Side-chain changes in an antibody against a sigma-70 region 4 domain

The target is an RNA polymerase sigma-70 region 4 domain-containing protein, possibly one domain of a longer chain, and the binder is an antibody Fv. Every structure and every verdict on binding here comes from computation, and none has been measured.

Target sequence: MMKELSRTQWENLIDEWILNQRDRALLKRRLLDGIIFEDLAEEFNLSVRQTKRIVAQCTEKLIRHL

Starting antibody: VH: QVQLQESGPGLVKPSETLSLTCTVSGGSISDREYAWGWIRQPPGKGLEWIGSILSSGTTHYNPSLKSRVTISVDTSKNQFSLKMNSMTAADTAVYYCARAEEKVVVYGGIFDRVYFEYWGQGTLVTVSS VL: QSALTQPPSVSGAPGQRVAISCTGSSAHIGPGNAVHWYQQLPRTAPKLLIYGNNRRPSGVPDRFSGSQSGTSASLVITGLQPEDEADYFCQSNERNTFFLVFGTGTKVTVL

Predicted starting complex, target first:
């Protein structure tokens, strides 16, 4: 069964398991606010490729704790 | 229990700006669980999503309308609003406000749980000289 | 051209089964990209009928059901009633975005 979480539940999970402050903020913008990778990369001064990598790694980590 | 009511002018002249407000009762616009949207329907035609504003204040707009649409919130009045510039006859429609839950699915479709459970009754906006 | 295509109309006699398709691309329908359905009775606002492909909100009769397979979704009405005569819209999002798309709409006529 797929797990459906509220914004607050996701924020708590991100804060608990993603310790790097930049990665935490980046992940919240991507997952909770739906910012596209190109804009996200610009906002955080990263390449699009690096932005995608961070989101993938952080998302995988969150899923392991569900 | 939550109720949404659209308000604003029913008639707008070509090239002018539409300004609509949705008043929320029986719930709070600042509730972090909800997002708020505007949808329109030309008479006798289908539904078109205009845009949404998330509890964070982040806005998302239909790409075909993005250049002329602004959605905002007034928490002191428990309202959210639509402004749409440069109106034409093609913009004549019933305009609805609606509420969606901000739920995110843990699996690959992180944004696919956006659906509107509560709708206002709609307000007709006619664009005519 | 719409990202979600529905037949313009379907019809059935009272008591019969009708099905409404909603067809898109993998950008709009597929695993992890759910389809929702709305019923719009004449001169009324749309009402959420099915969400998350196959879930019914409280108050929606069990004769309404939804499913998704491949890049298509289906709304099925069994035991068709005169009050089911309405317009029906599917809705999803462009995959991995918050950009919402409604289907072209289907008028159900009860004969």
């Amino acid at each position: 069964m797929m797990k459906e979480l509220s914004r607050t539940q996701w924020e708590n999970l991100i804060d608990e398991w993603i310790l790097n402050q930049r990665d935490r903020a980046l992940l919240k913008r991507r997952l909770l606010d739906g910012i596209i990778f190109e804009d996200l990369a610009e906002e955080f001064n990263l390449s699009v490729r690096q932005t995608k990598r961070i989101v993938a790694q952080c998302t995988e980590k969150l899923i392991r704790h569900l | 229990q939550v109720q949404l009511q659209e308000s604003g002018p029913g008639l707008v002249k070509p090239s002018e700006t539409l300004s609509l407000t949705c008043t929320v009762s029986g719930g709070s616009i600042s509730d972090r669980e909800y997002a708020w949207g505007w949808i329109r329907q030309p008479p006798g035609k289908g539904l078109e999503w205009i845009g949404s504003i998330l509890s964070s204040g982040t806005t998302h707009y239909n790409p075909s309308l993005k250049s002329r649409v602004t959605i905002s919130v007034d928490t002191s009045k428990n309202q959210f609003s639509l402004k749409m510039n440069s109106m034409t006859a093609a913009d004549t429609a019933v305009y609805y406000c609606a509420r969606a839950e901000e739920k995110v699915v843990v699996y690959g479709g992180i944004f696919d749980r956006v659906y509107f459970e509560y709708w206002g009754q709609g307000t007709l906006v006619t664009v005519s000289s | 051209q719409s990202a979600l295509t529905q037949p313009p109309s379907v019809s059935g006699a009272p008591g019969q089964r009708v099905a409404i398709s909603c067809t898109g691309s993998s950008a709009h329908i597929g695993p992890g990209n759910a389809v929702h359905w709305y019923q719009q009775l004449p001169r009324t606002a749309p009402k959420l009928l099915i969400y998350g492909n196959n879930r019914r909100p409280s108050g929606v009769p069990d004769r309404f059901s939804g499913s998704q397979s491949g890049t298509s979704a289906s709304l099925v009405i069994t035991g068709l009633q005169p009050e089911d005569e309405a317009d029906y819209f599917c809705q999803s999002n462009e995959r991995n975005t918050f950009f919402l798309v409604f289907g072209t709409g289907t008028k159900v006529t009860v004969l």

Numbering runs sequentially along each chain, with no antibody scheme. The site on the target takes in a short strand at K3 to L5, helical stretches at R7 to N12 and R29 to D33, and hydrophobic residues such as I63 near the C-terminus. Heavy-chain CDR-H3 pairs with the strand, CDR-H2 surrounds target D33, and CDR-H1 reaches target E11. Each candidate is built on the incumbent, the best design so far, and compared with it.

The first candidate combines heavy-chain R32->I and V106->A. R32 forms a salt bridge with target E11, while V106 hydrogen-bonds backbone to backbone with target K3 and packs against W10 and I63. The modelled interface deteriorates sharply. No reliable pose emerges; losing the charge pair, shrinking a hydrophobic anchor or both could be responsible.

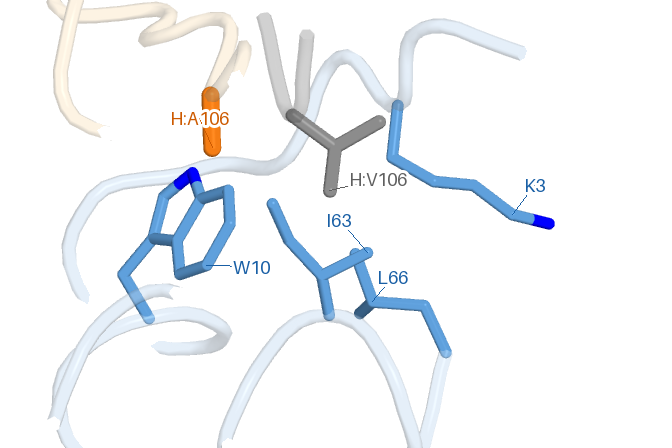
Heavy-chain V106->A near target K3, W10, I63 and L66, with the old side chain gray, the new one orange and the target's residues blue. Throughout, dashed lines are the polar contacts of just the one model drawn; only those that persist from model to model count as bonds in the text.

Next come heavy-chain L54->I, S56->K, K103->R and R113->K. In CDR-H2, L54 rests on target D33 and S56 hydrogen-bonds to it; in CDR-H3, K103 and R113 lie against target E4, R113 with a salt bridge. This candidate is predicted to bind far more weakly. The model cannot place it with confidence. Three swaps are conservative, so suspicion falls on the long lysine replacing a small serine, though nothing isolates it.

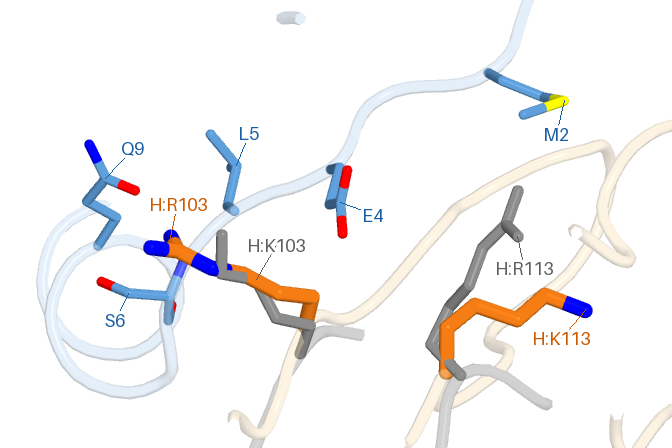
Heavy-chain K103->R and R113->K beside target M2, E4, L5, S6 and Q9.

Heavy-chain L54->F, S55->H, V106->L and I110->L go in together. The old residues touch, in order, target D33, R7 (by a hydrogen bond), the K3/W10/I63 patch and L31. By the model, binding becomes much less likely. The pose is too uncertain to read, but three side chains grow, so crowding is plausible.

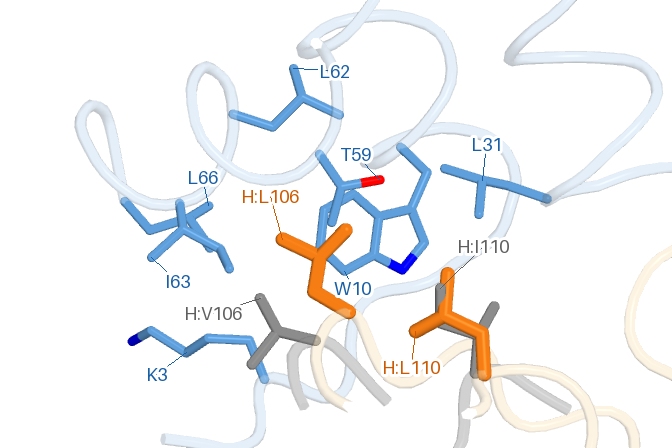
Heavy-chain V106->L and I110->L among target K3, W10, L31, T59, L62, I63 and L66.

Heavy-chain S56->G, on its own, removes the hydroxyl that hydrogen-bonds to target D33. The modelled interface deteriorates. Again there is no dependable pose, but this time the cost belongs to one position. The serine probably helps hold CDR-H2 against the carboxylate, and glycine may also loosen the loop.

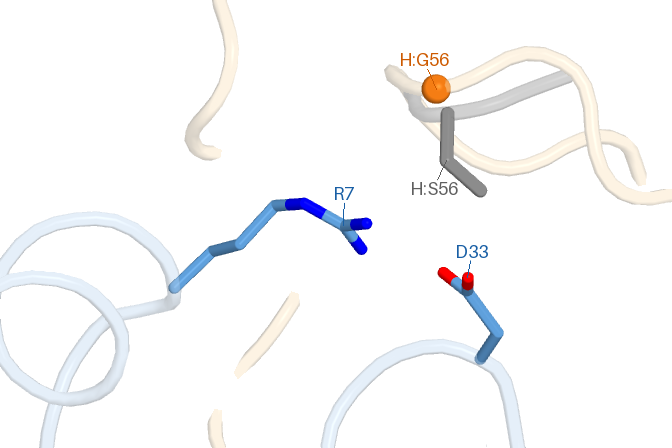
Heavy-chain S56->G next to target R7 and D33.

Another candidate pairs heavy-chain S56->Y with T58->N. Both old residues contact target D33, and T58 also hydrogen-bonds to target R29. Predicted binding is much weaker. With no settled pose to inspect, one possibility is that these larger polar groups cannot reproduce the geometry of two short hydroxyl side chains.

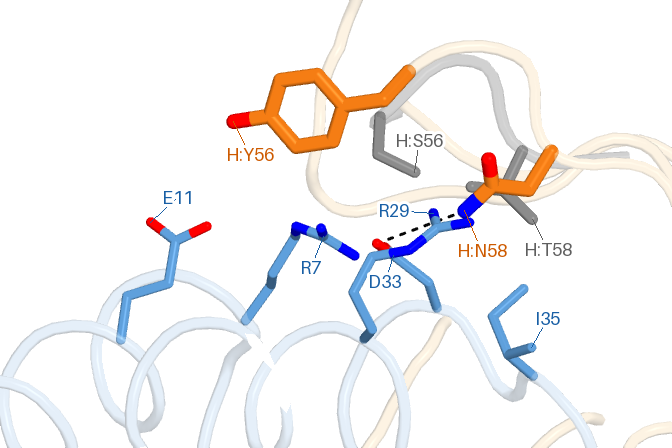
Heavy-chain S56->Y and T58->N with target R7, E11, R29, D33 and I35.

Heavy-chain E102->N neutralizes a CDR-H3 residue that holds target R7 through a salt bridge and a backbone hydrogen bond. The modelled interface rates about the same, and the incumbent stays. N102 only grazes target R7 and L32, and heavy-chain S55 loses its hydrogen bond to R7. These polar links appear to contribute little overall.

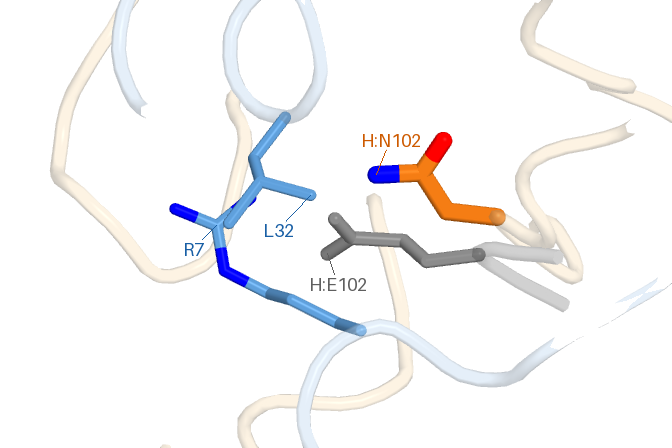
Heavy-chain E102->N near target R7 and L32.

Heavy-chain A35->G trims a CDR-H1 residue with no steady target contact. The modelled interface improves, and this candidate becomes the incumbent. G35 makes no contact either, but heavy-chain K103 now packs on target S6 and light-chain F98 on target L32, while heavy-chain F111 leaves target R30 and G34. The effect looks indirect: removing a methyl group may let the loops settle differently.

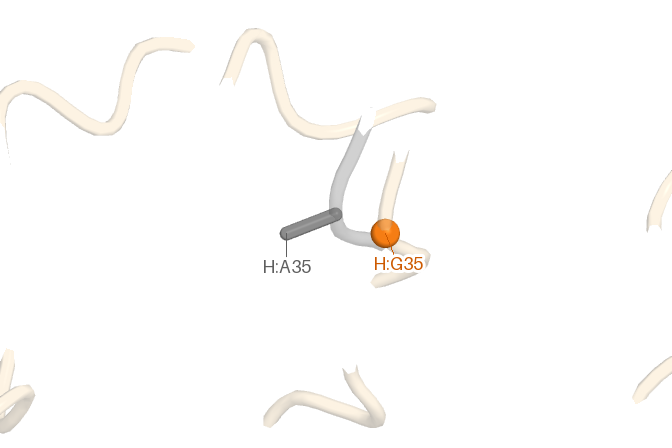
Heavy-chain A35->G, with no target residue close enough to draw.

With G35 in place, heavy-chain E33->D and E102->F are tried. E33 hydrogen-bonds to target S6 and T8, and E102 by now only brushes target S6 and R7. The candidate is predicted to bind more tightly, and both changes are carried forward. Heavy-chain D33 hydrogen-bonds to the side chain and backbone of target T8, and F102 packs on target R7 and L32. Heavy-chain R32 adds packing on target E11, while heavy-chain S55 gives up its bond to R7. A short carboxylate suits the start of a helix and a ring can lie along an arginine, so either change may help.

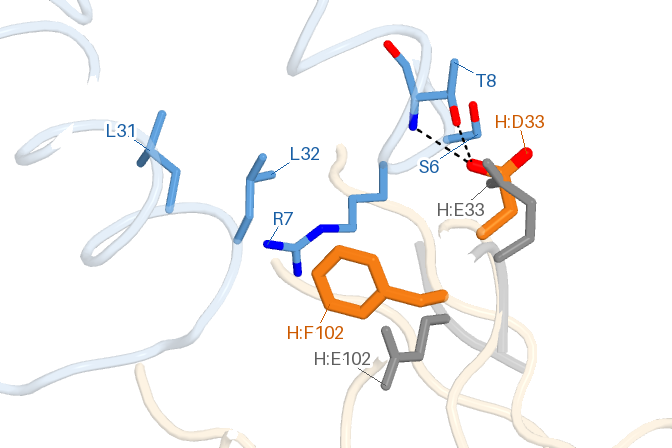
Heavy-chain E33->D and E102->F beside target S6, R7, T8, L31 and L32.

The following candidate carries heavy-chain A100->L, Y115->W and E117->D in CDR-H3, plus light-chain N33->L in CDR-L1. None of the old residues steadily touches the target. Binding is more likely, by the model, and all four join the incumbent. The new residues stay off the target too, and light-chain F98 loses its packing on target L32 and D33. The contacts do not explain the gain; firmer support for the loops is only a guess.

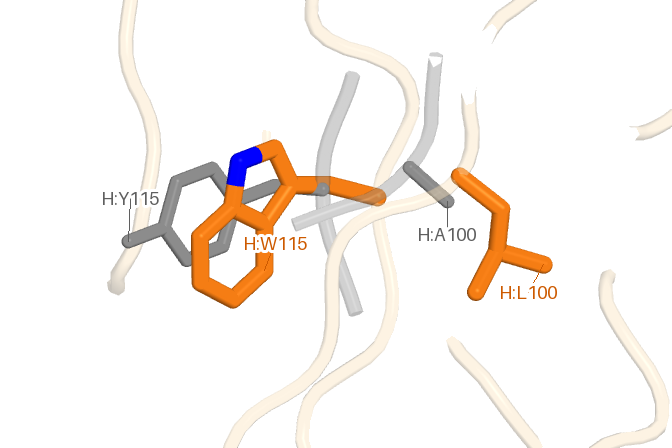
Heavy-chain A100->L and Y115->W, with no target residue within drawing range.

Heavy-chain I110->P and D112->P put two prolines into CDR-H3. I110 packs on target L31 and T59, and D112 scarcely meets L31. The prediction is for weaker binding. P110 keeps both partners, P112 lies on target L31 and G34, and neighbors gain hydrophobic contacts. However, heavy-chain V106 loses its backbone bond to target K3 and its packing on L66, and heavy-chain H60 slips off target G34. The prolines may be bending the loop away from its strand pairing.

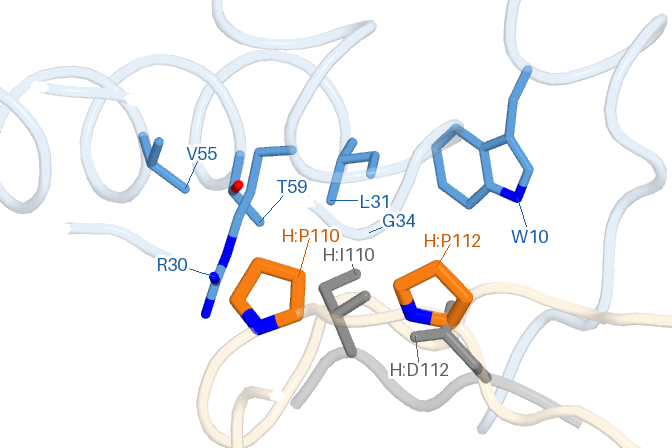
Heavy-chain I110->P and D112->P with target W10, R30, L31, G34, V55 and T59.

Heavy-chain S56->N alters the hydrogen-bond partner of target D33, and the accompanying heavy-chain F111->Y alters a residue now without steady contact. The modelled interface deteriorates. N56 still bonds to D33, Y111 stays clear of the target, and heavy-chain D112 gains a salt bridge with target R30, while heavy-chain R32 stops packing on target T8. The cause is unclear, but keeping the bond at position 56 does not guarantee an equal fit.

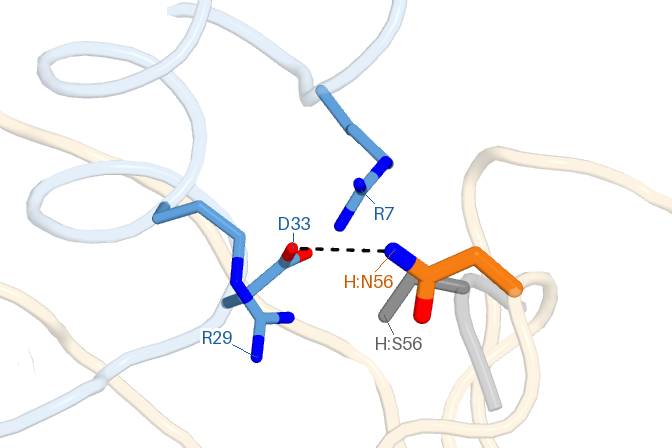
Heavy-chain S56->N near target R7, R29 and D33.

Now heavy-chain L54->I, K103->L, V105->W and R113->M are combined. L54 packs on target D33, K103 runs along target E4 to S6, V105 touches target M2 and E4, and R113 forms a salt bridge with E4. By the model, this candidate is far less likely to bind. I54 keeps its contact, but L103 and M113 hardly reach the strand and W105 retains only E4. Stripping two positive charges from around an acidic residue is a likely contributor.

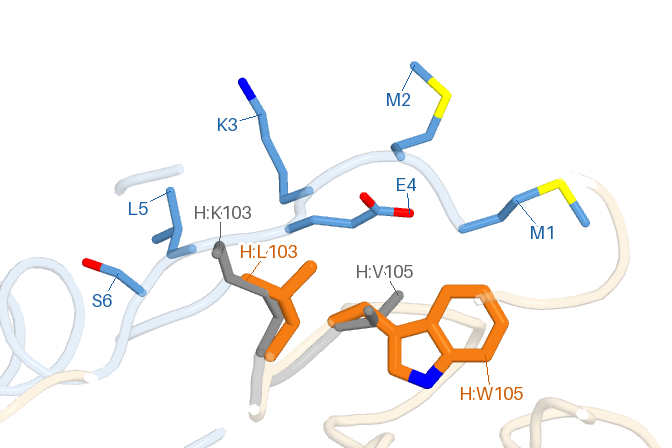
Heavy-chain K103->L and V105->W along target M1 to S6.

Heavy-chain S56->N and I110->P are then tested as a pair, replacing the residues that bond to target D33 and pack on target L31 and T59. The modelled interface deteriorates badly. Both keep their partners and the light chain gains contacts with target I36 and F37, yet heavy-chain R32 and T58 lose packing on target T8 and D33 respectively. A shift in the overall seating is possible, though the contacts hardly account for so large a drop.

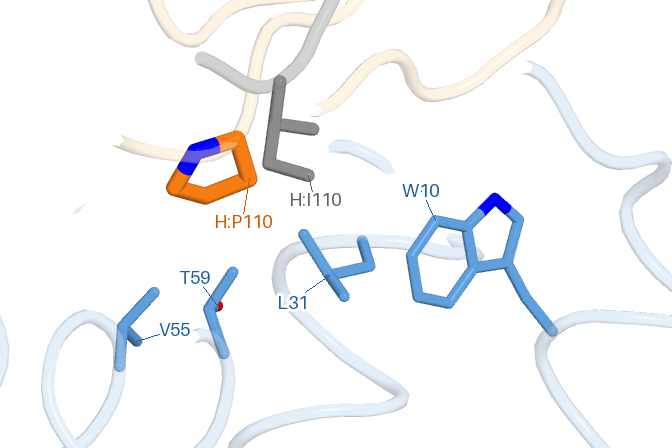
Heavy-chain I110->P among target W10, L31, V55 and T59.

A further candidate joins heavy-chain R32->L and S56->K with light-chain N96->R and F98->L. R32 engages target T8 and E11, S56 bonds to target D33, N96 makes a backbone hydrogen bond with target R30, and F98 rests on target G34. Binding is predicted to be far weaker. Only light-chain L98 keeps its predecessor's contact; the other three just skim the target, and heavy-chain F102 and K103 lose packing on target R7, L5 and S6. Several polar anchors vanish together, which probably matters, and the new positive charges near target R7 and R30 may be repelled.

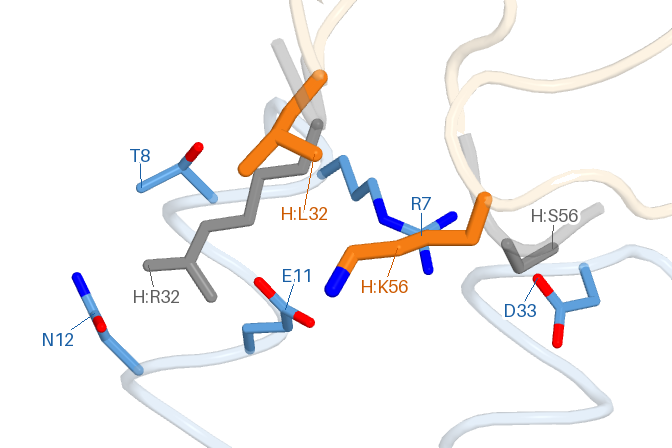
Heavy-chain R32->L and S56->K with target R7, T8, E11, N12 and D33.

Heavy-chain R32->I and I110->D exchange a charge for a hydrocarbon and a hydrocarbon for a charge. R32 holds target T8 and E11, and I110 covers target L31 and T59. The candidate is much less likely to bind, by the model. I32 packs on T8 without the hydrogen bond or salt bridge, and D110 has no lasting contact. Each seems mismatched to its patch, though their shares cannot be separated.

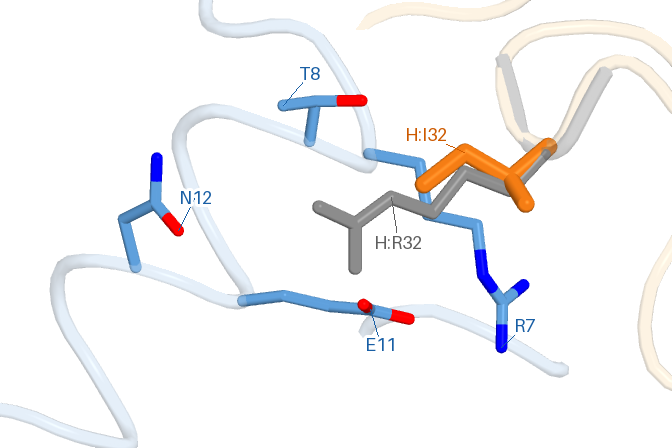
Heavy-chain R32->I beside target R7, T8, E11 and N12.

Heavy-chain V105->L lengthens a residue that packs on target M2 and E4. Predicted binding weakens. L105 keeps both contacts, but its neighbor, heavy-chain V106, loses target L66. Beta-branched valine favors an extended backbone, so it probably supports the paired strand better than leucine does.

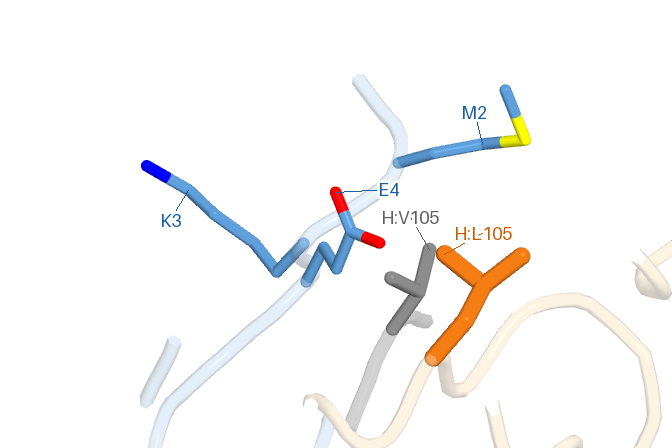
Heavy-chain V105->L next to target M2, K3 and E4.

The best design overall carries heavy-chain E33->D, A35->G, A100->L, E102->F, Y115->W and E117->D, with light-chain N33->L. It is predicted to bind far more tightly than the start, with a confidently modelled interface.

Final antibody: VH: QVQLQESGPGLVKPSETLSLTCTVSGGSISDRDYGWGWIRQPPGKGLEWIGSILSSGTTHYNPSLKSRVTISVDTSKNQFSLKMNSMTAADTAVYYCARLEFKVVVYGGIFDRVWFDYWGQGTLVTVSS VL: QSALTQPPSVSGAPGQRVAISCTGSSAHIGPGLAVHWYQQLPRTAPKLLIYGNNRRPSGVPDRFSGSQSGTSASLVITGLQPEDEADYFCQSNERNTFFLVFGTGTKVTVL

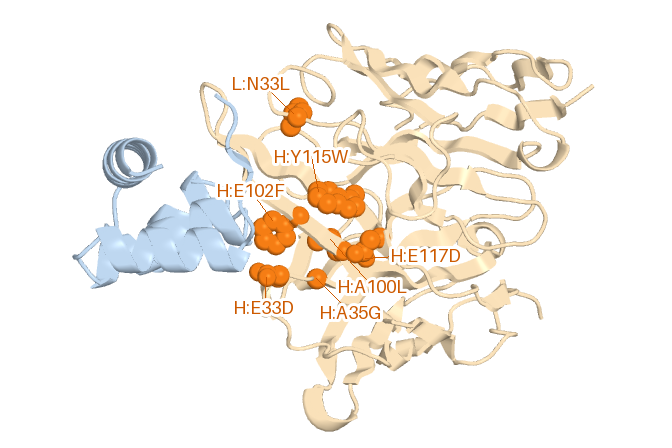
The whole final complex, with the target pale blue, the binder pale orange and side chains that differ from the start as orange spheres.

Against this target, the predictions favor an extended CDR-H3 with valines at heavy-chain 104 to 106, pairing with the backbone of target K3 and L5 and covering target W10, I63 and L66. Heavy-chain I110 supplies a hydrophobic partner for target L31 and T59. Target E4 is met by heavy-chain K103 and R113 and light-chain R55, and target E11 by heavy-chain R32. Around target D33, the preferred arrangement is the small hydroxyls of heavy-chain S56 and T58, flanked by L54 and H60. Aspartate at heavy-chain 33 for target T8 and phenylalanine at heavy-chain 102 for target R7 are favored as a pair, and changes away from the contact surface, such as glycine at heavy-chain 35, can help.

The predictions disfavor replacing heavy-chain S56 or lengthening V105, each of which costs on its own. On the less direct evidence of combined changes, they also argue against removing the positive charges facing target E4 and E11, resizing heavy-chain V106, and putting proline or an acid at heavy-chain 110.